Target, the Tox-PL domain-containing protein from Acinetobacter sp. Root1280: MRPTTDPLIAASVLRLEQQIRIFNPTYRYNVVVPAGQPTHSMRDVFFLQSELNRVRSPSPAGSIRNVNPTGSNYNCVGCAIGTDYTLAGRPTSALPSNRATPISYLENLYGRSFSYPVNNISFITNRMQQAGNGSRGIVYGSRGQNTIGHVFNVVNQNGTIRFLDGQTGGQAQFAGYIYFQLLRTN

Starting minibinder: MEKKKYFVLILDPKSRIAVNMIDVEVPVEGSLEGTLEERRAGFAKLVLAAIKKHFKEPEKFRILLFEEDDKFSARLIHTETGEVYDLVVEEA

Folding the sequences together gives this model.
Amino acid sequence: MRPTTDPLIAASVLRLEQQIRIFNPTYRYNVVVPAGQPTHSMRDVFFLQSELNRVRSPSPAGSIRNVNPTGSNYNCVGCAIGTDYTLAGRPTSALPSNRATPISYLENLYGRSFSYPVNNISFITNRMQQAGNGSRGIVYGSRGQNTIGHVFNVVNQNGTIRFLDGQTGGQAQFAGYIYFQLLRTN
Amino acid sequence: MEKKKYFVLILDPKSRIAVNMIDVEVPVEGSLEGTLEERRAGFAKLVLAAIKKHFKEPEKFRILLFEEDDKFSARLIHTETGEVYDLVVEEA
């Protein structure tokens, strides 16, 4: 049984995690606590406040250059969410990750399923053209079995279909994937 | 007149990845909603509409319809060449 955490610290940790998750739903604050110590201390509160300040760092309007400020290569799901939020007018940054997040997390978060796999990005373009101006989505690109795939964003801006990669801060690349799937986010 | 839009996907037989996508609109009463029997009839109509839209000689195909786990699929077999196409449907 662990010693009781100070109630003010416990409340602060809960509030800060909740505030971070508003802007970065993939955020998980995991800390290894030595045996016989309370779950949290003021170090956690200061750390979480710093993390909250990072997620409140706005992307420039219509820009994804600051979605992945740490340059992590494992946080593409978080970057896709941050880019989608930014495109919806809620500037957001992704936090680093040392492991890939399953794409089923995106399905649960948005309440929609990824589409049937297609072998060409042009089929995703067609879907977004038919969905109309202002439609948004997340694209999964698979590299095959036992290989980590990648997710990036798509948006219809006045009939122009743009593919955006918040992890790199630029245009999404399509080479190297054997199929694509679309998740509509609105 | 109220309609629903679907995508009929033509699948590569080995990989099962879609290599073509055909837009099809049907009246709501022919949609993939309702009882199993109604959905089966709606699926058959969608497949026929897609074949007529995509292929030059749709009458040369034998059509096999399948149902598994409340999902429908189709196989087209060209009666002269033996070419095989597998089809599934998604709502637009």

All structures and binding changes described here were computed, and none was confirmed by measurement.

## Trial 1

When V19L/E91Q was put into the binder, predicted affinity fell. The binder's Val19, in strand 2, had rested against target Asn119, whereas the longer leucine only grazed Asn119 and Phe123. Gln91, in strand 5, gave up glutamate's faint contact with target Arg127. Binder Asp23 gained a hydrogen bond to target Asn126, but binder Arg16 lost its backbone hydrogen bond to target Tyr116. Neither swap was kept.

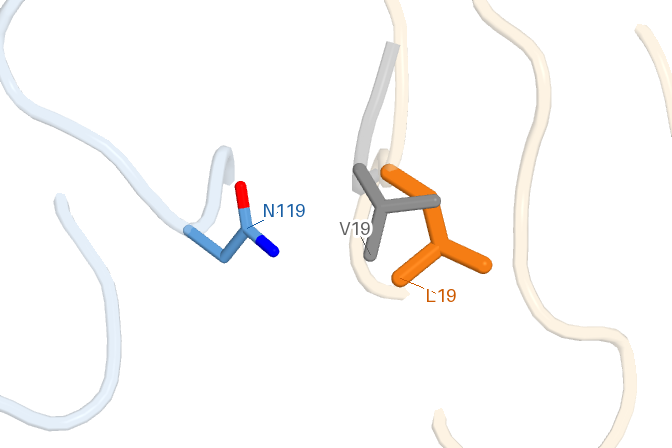
V19L beside target Asn119, with the old side chain in gray, the new one in orange and target residues in blue. Here and below, any dashes link polar atoms that lie close in one sampled model; the text follows the consensus of the predictions, so the two can differ.

## Trial 2

As far as predicted binding went, V19R/M21L was highly detrimental. The binder's Met21, in strand 2, had lain against Phe123, Asn126 and Arg127 of a target helix. Branched leucine may have fitted there less well than flexible methionine, and Arg19 added a long, charged side chain nearby. The variant could not be placed reliably on the target, so the cause remained uncertain.

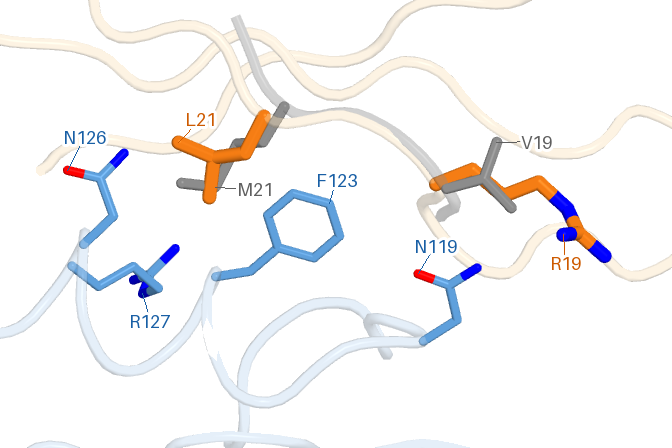
M21L and V19R with target Asn119, Phe123, Asn126 and Arg127.

## Trial 3

Carrying V19Y/D23Q, the binder was predicted to bind more strongly than the starting design. Gln23, in strand 2, kept aspartate's hydrogen bond to target Gln130 and also lay against that residue, plausibly because it reached further. The binder's Tyr19 only brushed target Asn119 and Phe123, so its contacts offered no evident advantage over valine. Both swaps were carried forward into the best design so far.

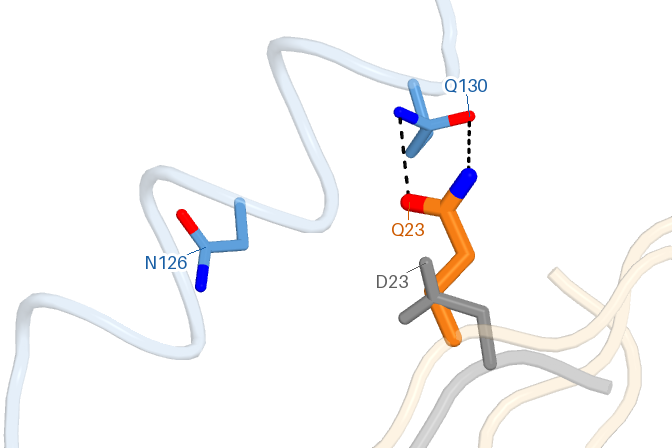
D23Q with target Asn126 and Gln130.

## Trial 4

Where F7L/Y19F/Q23H was made, computed affinity dropped sharply. The binder's His23 still leaned on target Gln130 but lacked glutamine's hydrogen bond. Leu7, in strand 1, met target Arg127 as phenylalanine had, and Phe19 was as marginal as tyrosine. Target Tyr116 also lost its backbone hydrogen bond with binder Arg16 and its contact with binder Ala18. These losses may have added up, but could not be assigned to any single swap.

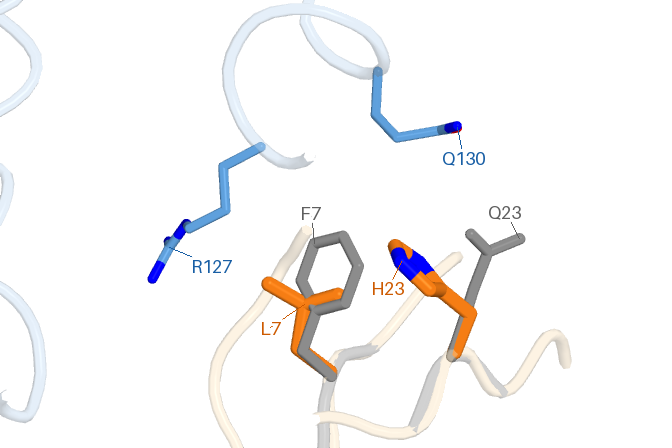
Q23H and F7L with target Arg127 and Gln130, the old binder overlaid on the new pose.

## Trial 5

With F7T/A18S/M21G swapped in, the binder ended up far weaker in the prediction, and its position on the target was uncertain. Its Phe7 and Met21 had covered the target helix around Arg127, which threonine and glycine were probably too small to do. Ser18 added a hydroxyl where the binder's alanine had nestled against target Tyr116 and Val118, while hydrogen bonding, backbone to backbone, with Pro117 and Asn119.

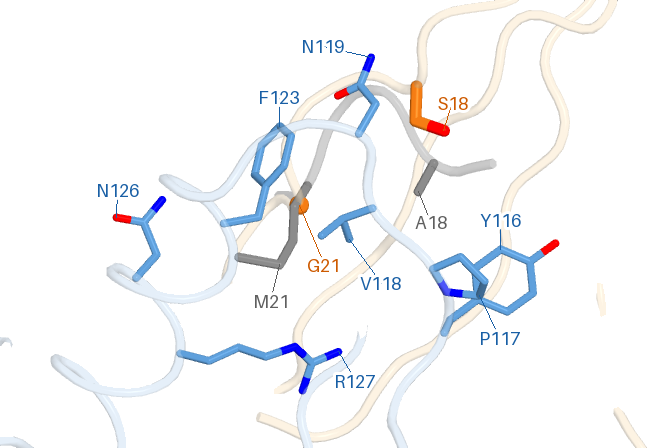
A18S and M21G with target Tyr116 to Asn119, Phe123, Asn126 and Arg127, the variant overlaid on the earlier design's pose.

## Trial 6

Putting F7Y/L11P into the binder greatly lowered predicted affinity, and no dependable binding arrangement emerged. The binder's Leu11, in strand 1, had pressed against target Tyr116. Proline lacks a backbone amide hydrogen and tends to disrupt strands, making it a likelier cause than the hydroxyl added to the binder's ring at position 7, although the swaps were not separated.

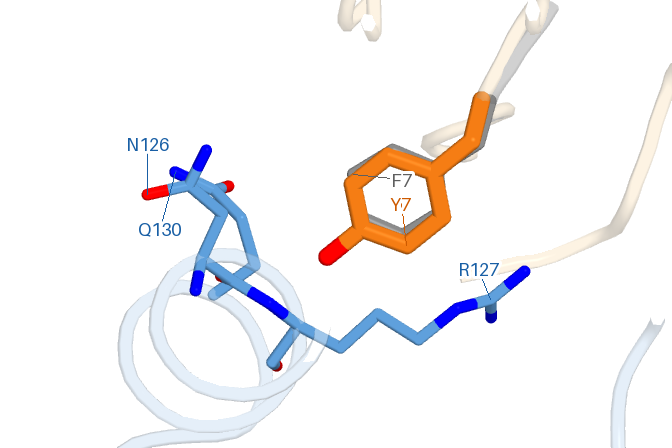
F7Y with target Asn126, Arg127 and Gln130, the variant overlaid on the earlier design's pose.

## Trial 7

For predicted binding, F7D/M21E was severely detrimental. Both binder positions had contacted target Arg127, so acids might have seemed complementary, yet the variant found no credible placement. The original side chains probably supplied nonpolar cover for the arginine and neighboring Phe123, a role poorly suited to carboxylates, which are costly to remove from water.

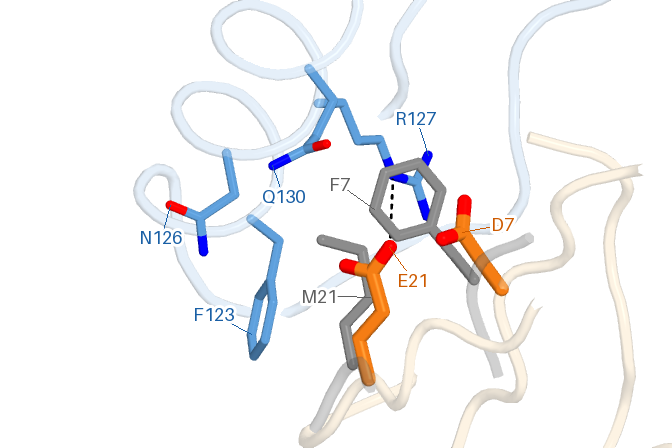
M21E and F7D with target Phe123, Asn126, Arg127 and Gln130.

## Trial 8

Carrying K5I/S15T/R16K, the binder was expected to bind more tightly than the best design so far. In strand 1, Ile5 replaced lysine's hydrogen bond to target Gln130 with nonpolar contact. Binder Lys16 retained the backbone hydrogen bond to target Tyr116, and loop residue Thr15, like serine, made no lasting contact. The gain came even though binder Gln23 lost its hydrogen bond to Gln130 and binder Ala18 its contact with Tyr116. Isoleucine, which suits strands, was a plausible but unproven contributor. All three swaps were carried forward.

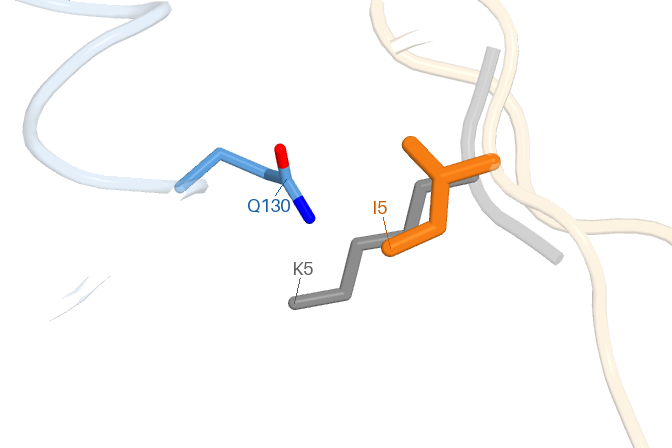
K5I beside target Gln130.

## Trial 9

Where I5K/I17L was made, modelled affinity fell steeply. The binder's restored Lys5 scarcely reached target Gln130. In strand 2, Leu17 kept isoleucine's contacts with target Asn119 and Tyr179 but exchanged Val118 for Pro117. Binder Ala18 regained target Tyr116. Lysine had been tolerated in earlier designs, so the different branching at position 17 may have contributed to so large a loss.

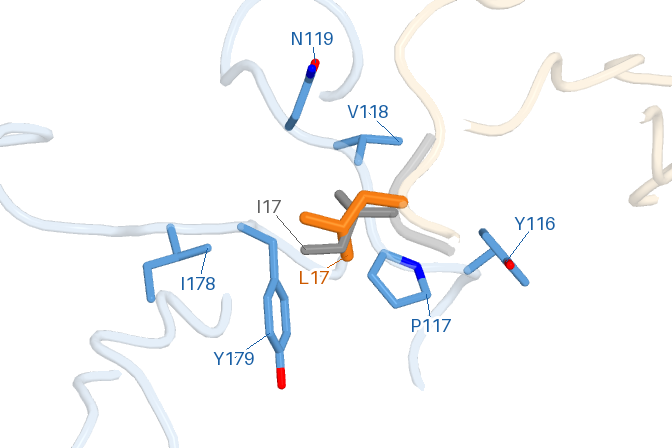
I17L with target Tyr116 to Asn119, Ile178 and Tyr179.

## Trial 10

Swapping in A18Y/E90Q left a much weaker predicted binder, docked in a different orientation. The binder's Ala18 had paired its backbone with target Pro117 and Asn119. Its Glu90, in strand 5, had lain against target Ser115 and Tyr116, hydrogen bonded to the Tyr116 backbone and formed a salt bridge with Arg127. Neither replacement held a stable contact. Tyrosine was probably too bulky for the close backbone pairing, and neutral glutamine could not form the salt bridge.

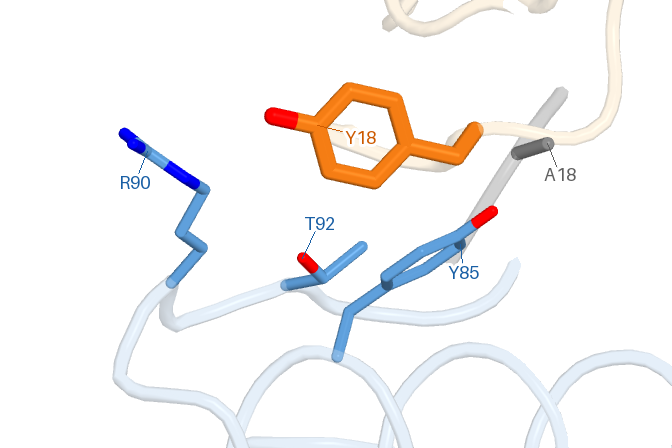
A18Y with target Tyr85, Arg90 and Thr92, the old binder overlaid on the new pose.

## Trial 11

When I5R/F7L/Q23R was introduced, predicted affinity fell markedly. The binder's Arg5 only skimmed target Gln130, and Leu7 kept target Arg127 but lost Gln130. Binder Arg23 hydrogen bonded to target Asn126 and lay along Gln130, while binder Ala18 and Met21 gained contact with target Tyr116 and Asn126, respectively. These additions did not compensate, perhaps because of the missing ring or the extra positive charge near Arg127.

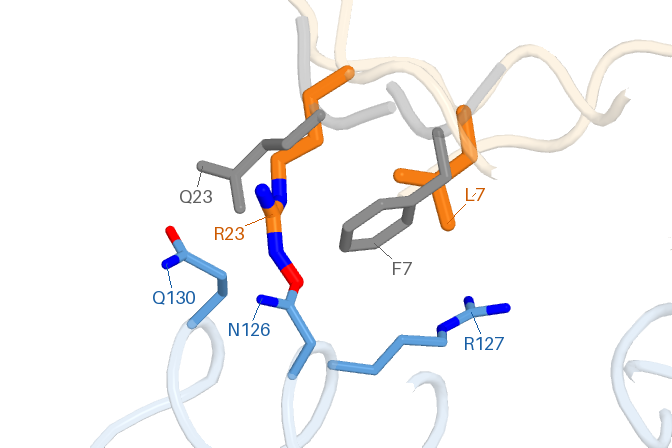
F7L and Q23R with target Asn126, Arg127 and Gln130.

## Trial 12

In terms of computed binding, I5L/K16Q/A18G was detrimental. The binder's Leu5 met target Gln130 as isoleucine had, but Gln16 lost the backbone hydrogen bond to target Tyr116 and only grazed Pro117. Gly18 preserved the backbone pairing yet had no methyl group to set against target Val118, and may have loosened the strand. Binder Leu9 picked up Val118, and Met21 reached target Asn126, without offsetting the loss.

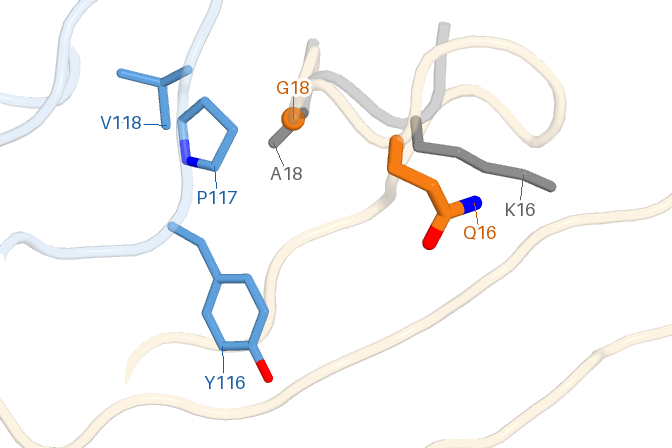
A18G and K16Q with target Tyr116, Pro117 and Val118.

## Trial 13

Carrying K16F/N20F, the binder was predicted to be far weaker than the best design so far. The contacts did not explain this. In strand 2, Phe16 kept the backbone hydrogen bond to target Tyr116, and Phe20 was as peripheral to target Phe123 as asparagine had been. Binder Gln23 even recovered its hydrogen bond to target Gln130.

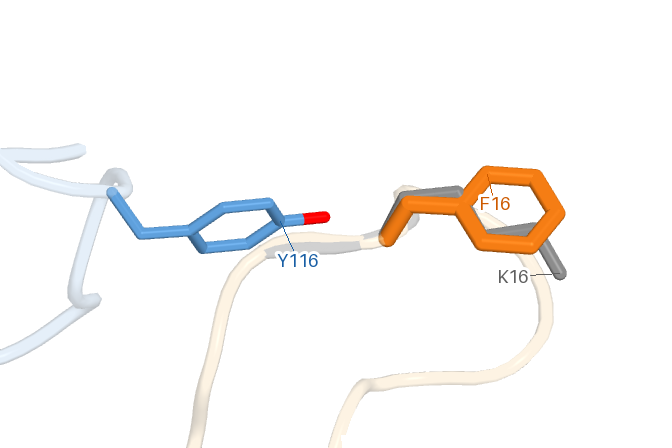
K16F beside target Tyr116.

## Trial 14

Where F7Y/K16Q/E90D was made, predicted affinity was essentially preserved. The binder's Asp90, though shorter, reproduced glutamate's contacts, including the salt bridge to target Arg127. Tyr7 stayed against Arg127 and hydrogen bonded to target Gln130. Binder Gln16 this time kept the backbone hydrogen bond to target Tyr116, so glutamine alone had probably not broken it in trial 12. Binder Ala18 regained Tyr116. The swaps were not carried forward.

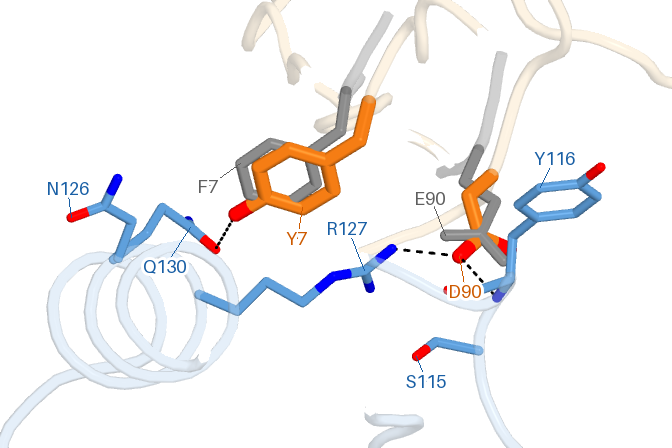
E90D and F7Y with target Ser115, Tyr116, Asn126, Arg127 and Gln130.

## Trial 15

With F7N/V88I/E90N swapped in, the binder ended up much weaker in the prediction and shifted on the target. Its Asn7 left target Arg127 and only brushed Asn108, while Ile88, in strand 5, moved from target Tyr116 to Tyr85. Binder Asn90 lay against target Leu109, Tyr110 and Gly111, hydrogen bonding to the Leu109 backbone. Removing both the ring and the acid that had held Arg127 probably released the original site.

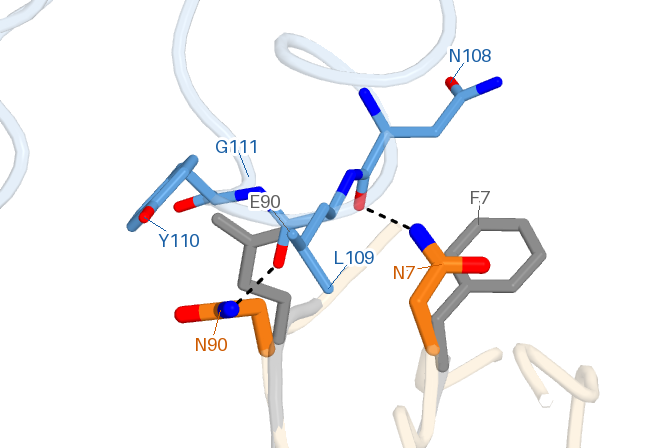
E90N and F7N with target Asn108 to Gly111, the old binder overlaid on the new pose.

## Trial 16

When F7Y/N20D/V88I was put into the binder, predicted affinity rose. Its Tyr7 lay against target Arg127, though without steady contact with Gln130, and Asp20 remained at the fringe of target Phe123. Binder Ile88 kept valine's contact with target Tyr116, which binder Ala18 also regained. Fuller nonpolar cover of Tyr116, or added negative charge facing a basic target, may have helped, but no swap was isolated. All three were kept.

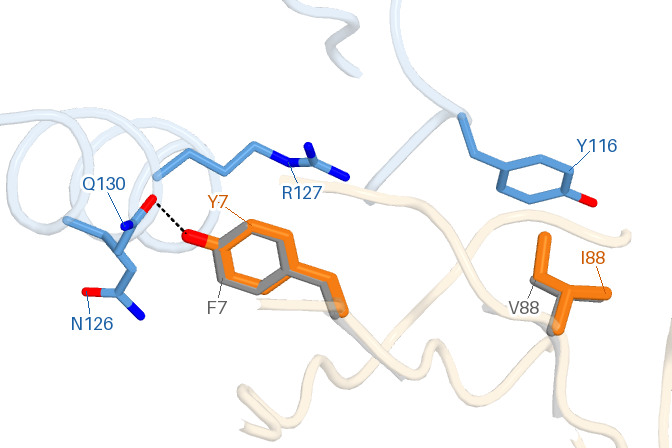
F7Y and V88I with target Tyr116, Asn126, Arg127 and Gln130.

## Final design

The best design overall came from trial 16 and carried K5I/F7Y/S15T/R16K/V19Y/N20D/D23Q/V88I. It was predicted to bind far better than the starting design, with a confidently modelled interface.

Final sequence: MEKKIYYVLILDPKTKIAYDMIQVEVPVEGSLEGTLEERRAGFAKLVLAAIKKHFKEPEKFRILLFEEDDKFSARLIHTETGEVYDLIVEEA

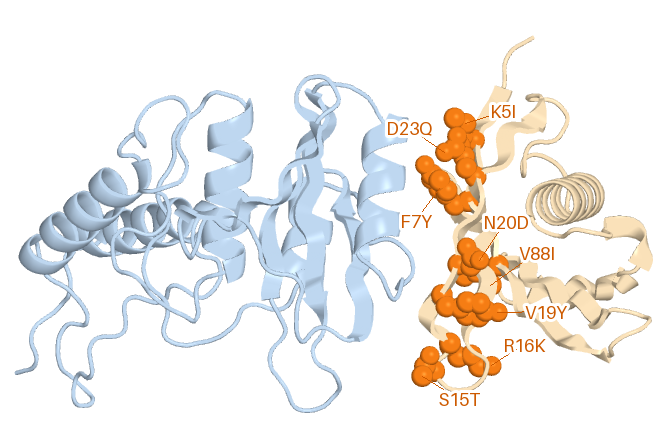
The final complex, with the target in pale blue, the binder in pale orange and side chains that differ from the start as orange spheres.

## What the predictions favored

Along the target's Ser115 to Asn119 loop, the predictions favored a closely paired binder strand. Binder position 16 supplied a backbone hydrogen bond and accepted arginine, lysine or glutamine. Ile17 fitted between the loop and target Tyr179, and small Ala18 allowed backbone pairing. The binder's aliphatic Leu9, Leu11 and Ile88 surrounded target Tyr116.

At the target helix, they favored methionine at binder position 21 against Phe123 and Arg127, phenylalanine or tyrosine at 7 against Arg127, and isoleucine at 5 beside Gln130. An acid at binder position 90, either glutamate or aspartate, linked the loop to Arg127.

Predicted binding suffered in variants that lost the ring at binder position 7, replaced Ile17, Ala18 or Met21, neutralized position 90, put proline at 11, or placed phenylalanines at 16 and 20. Because swaps were always made in groups, these preferences were inferences from combinations.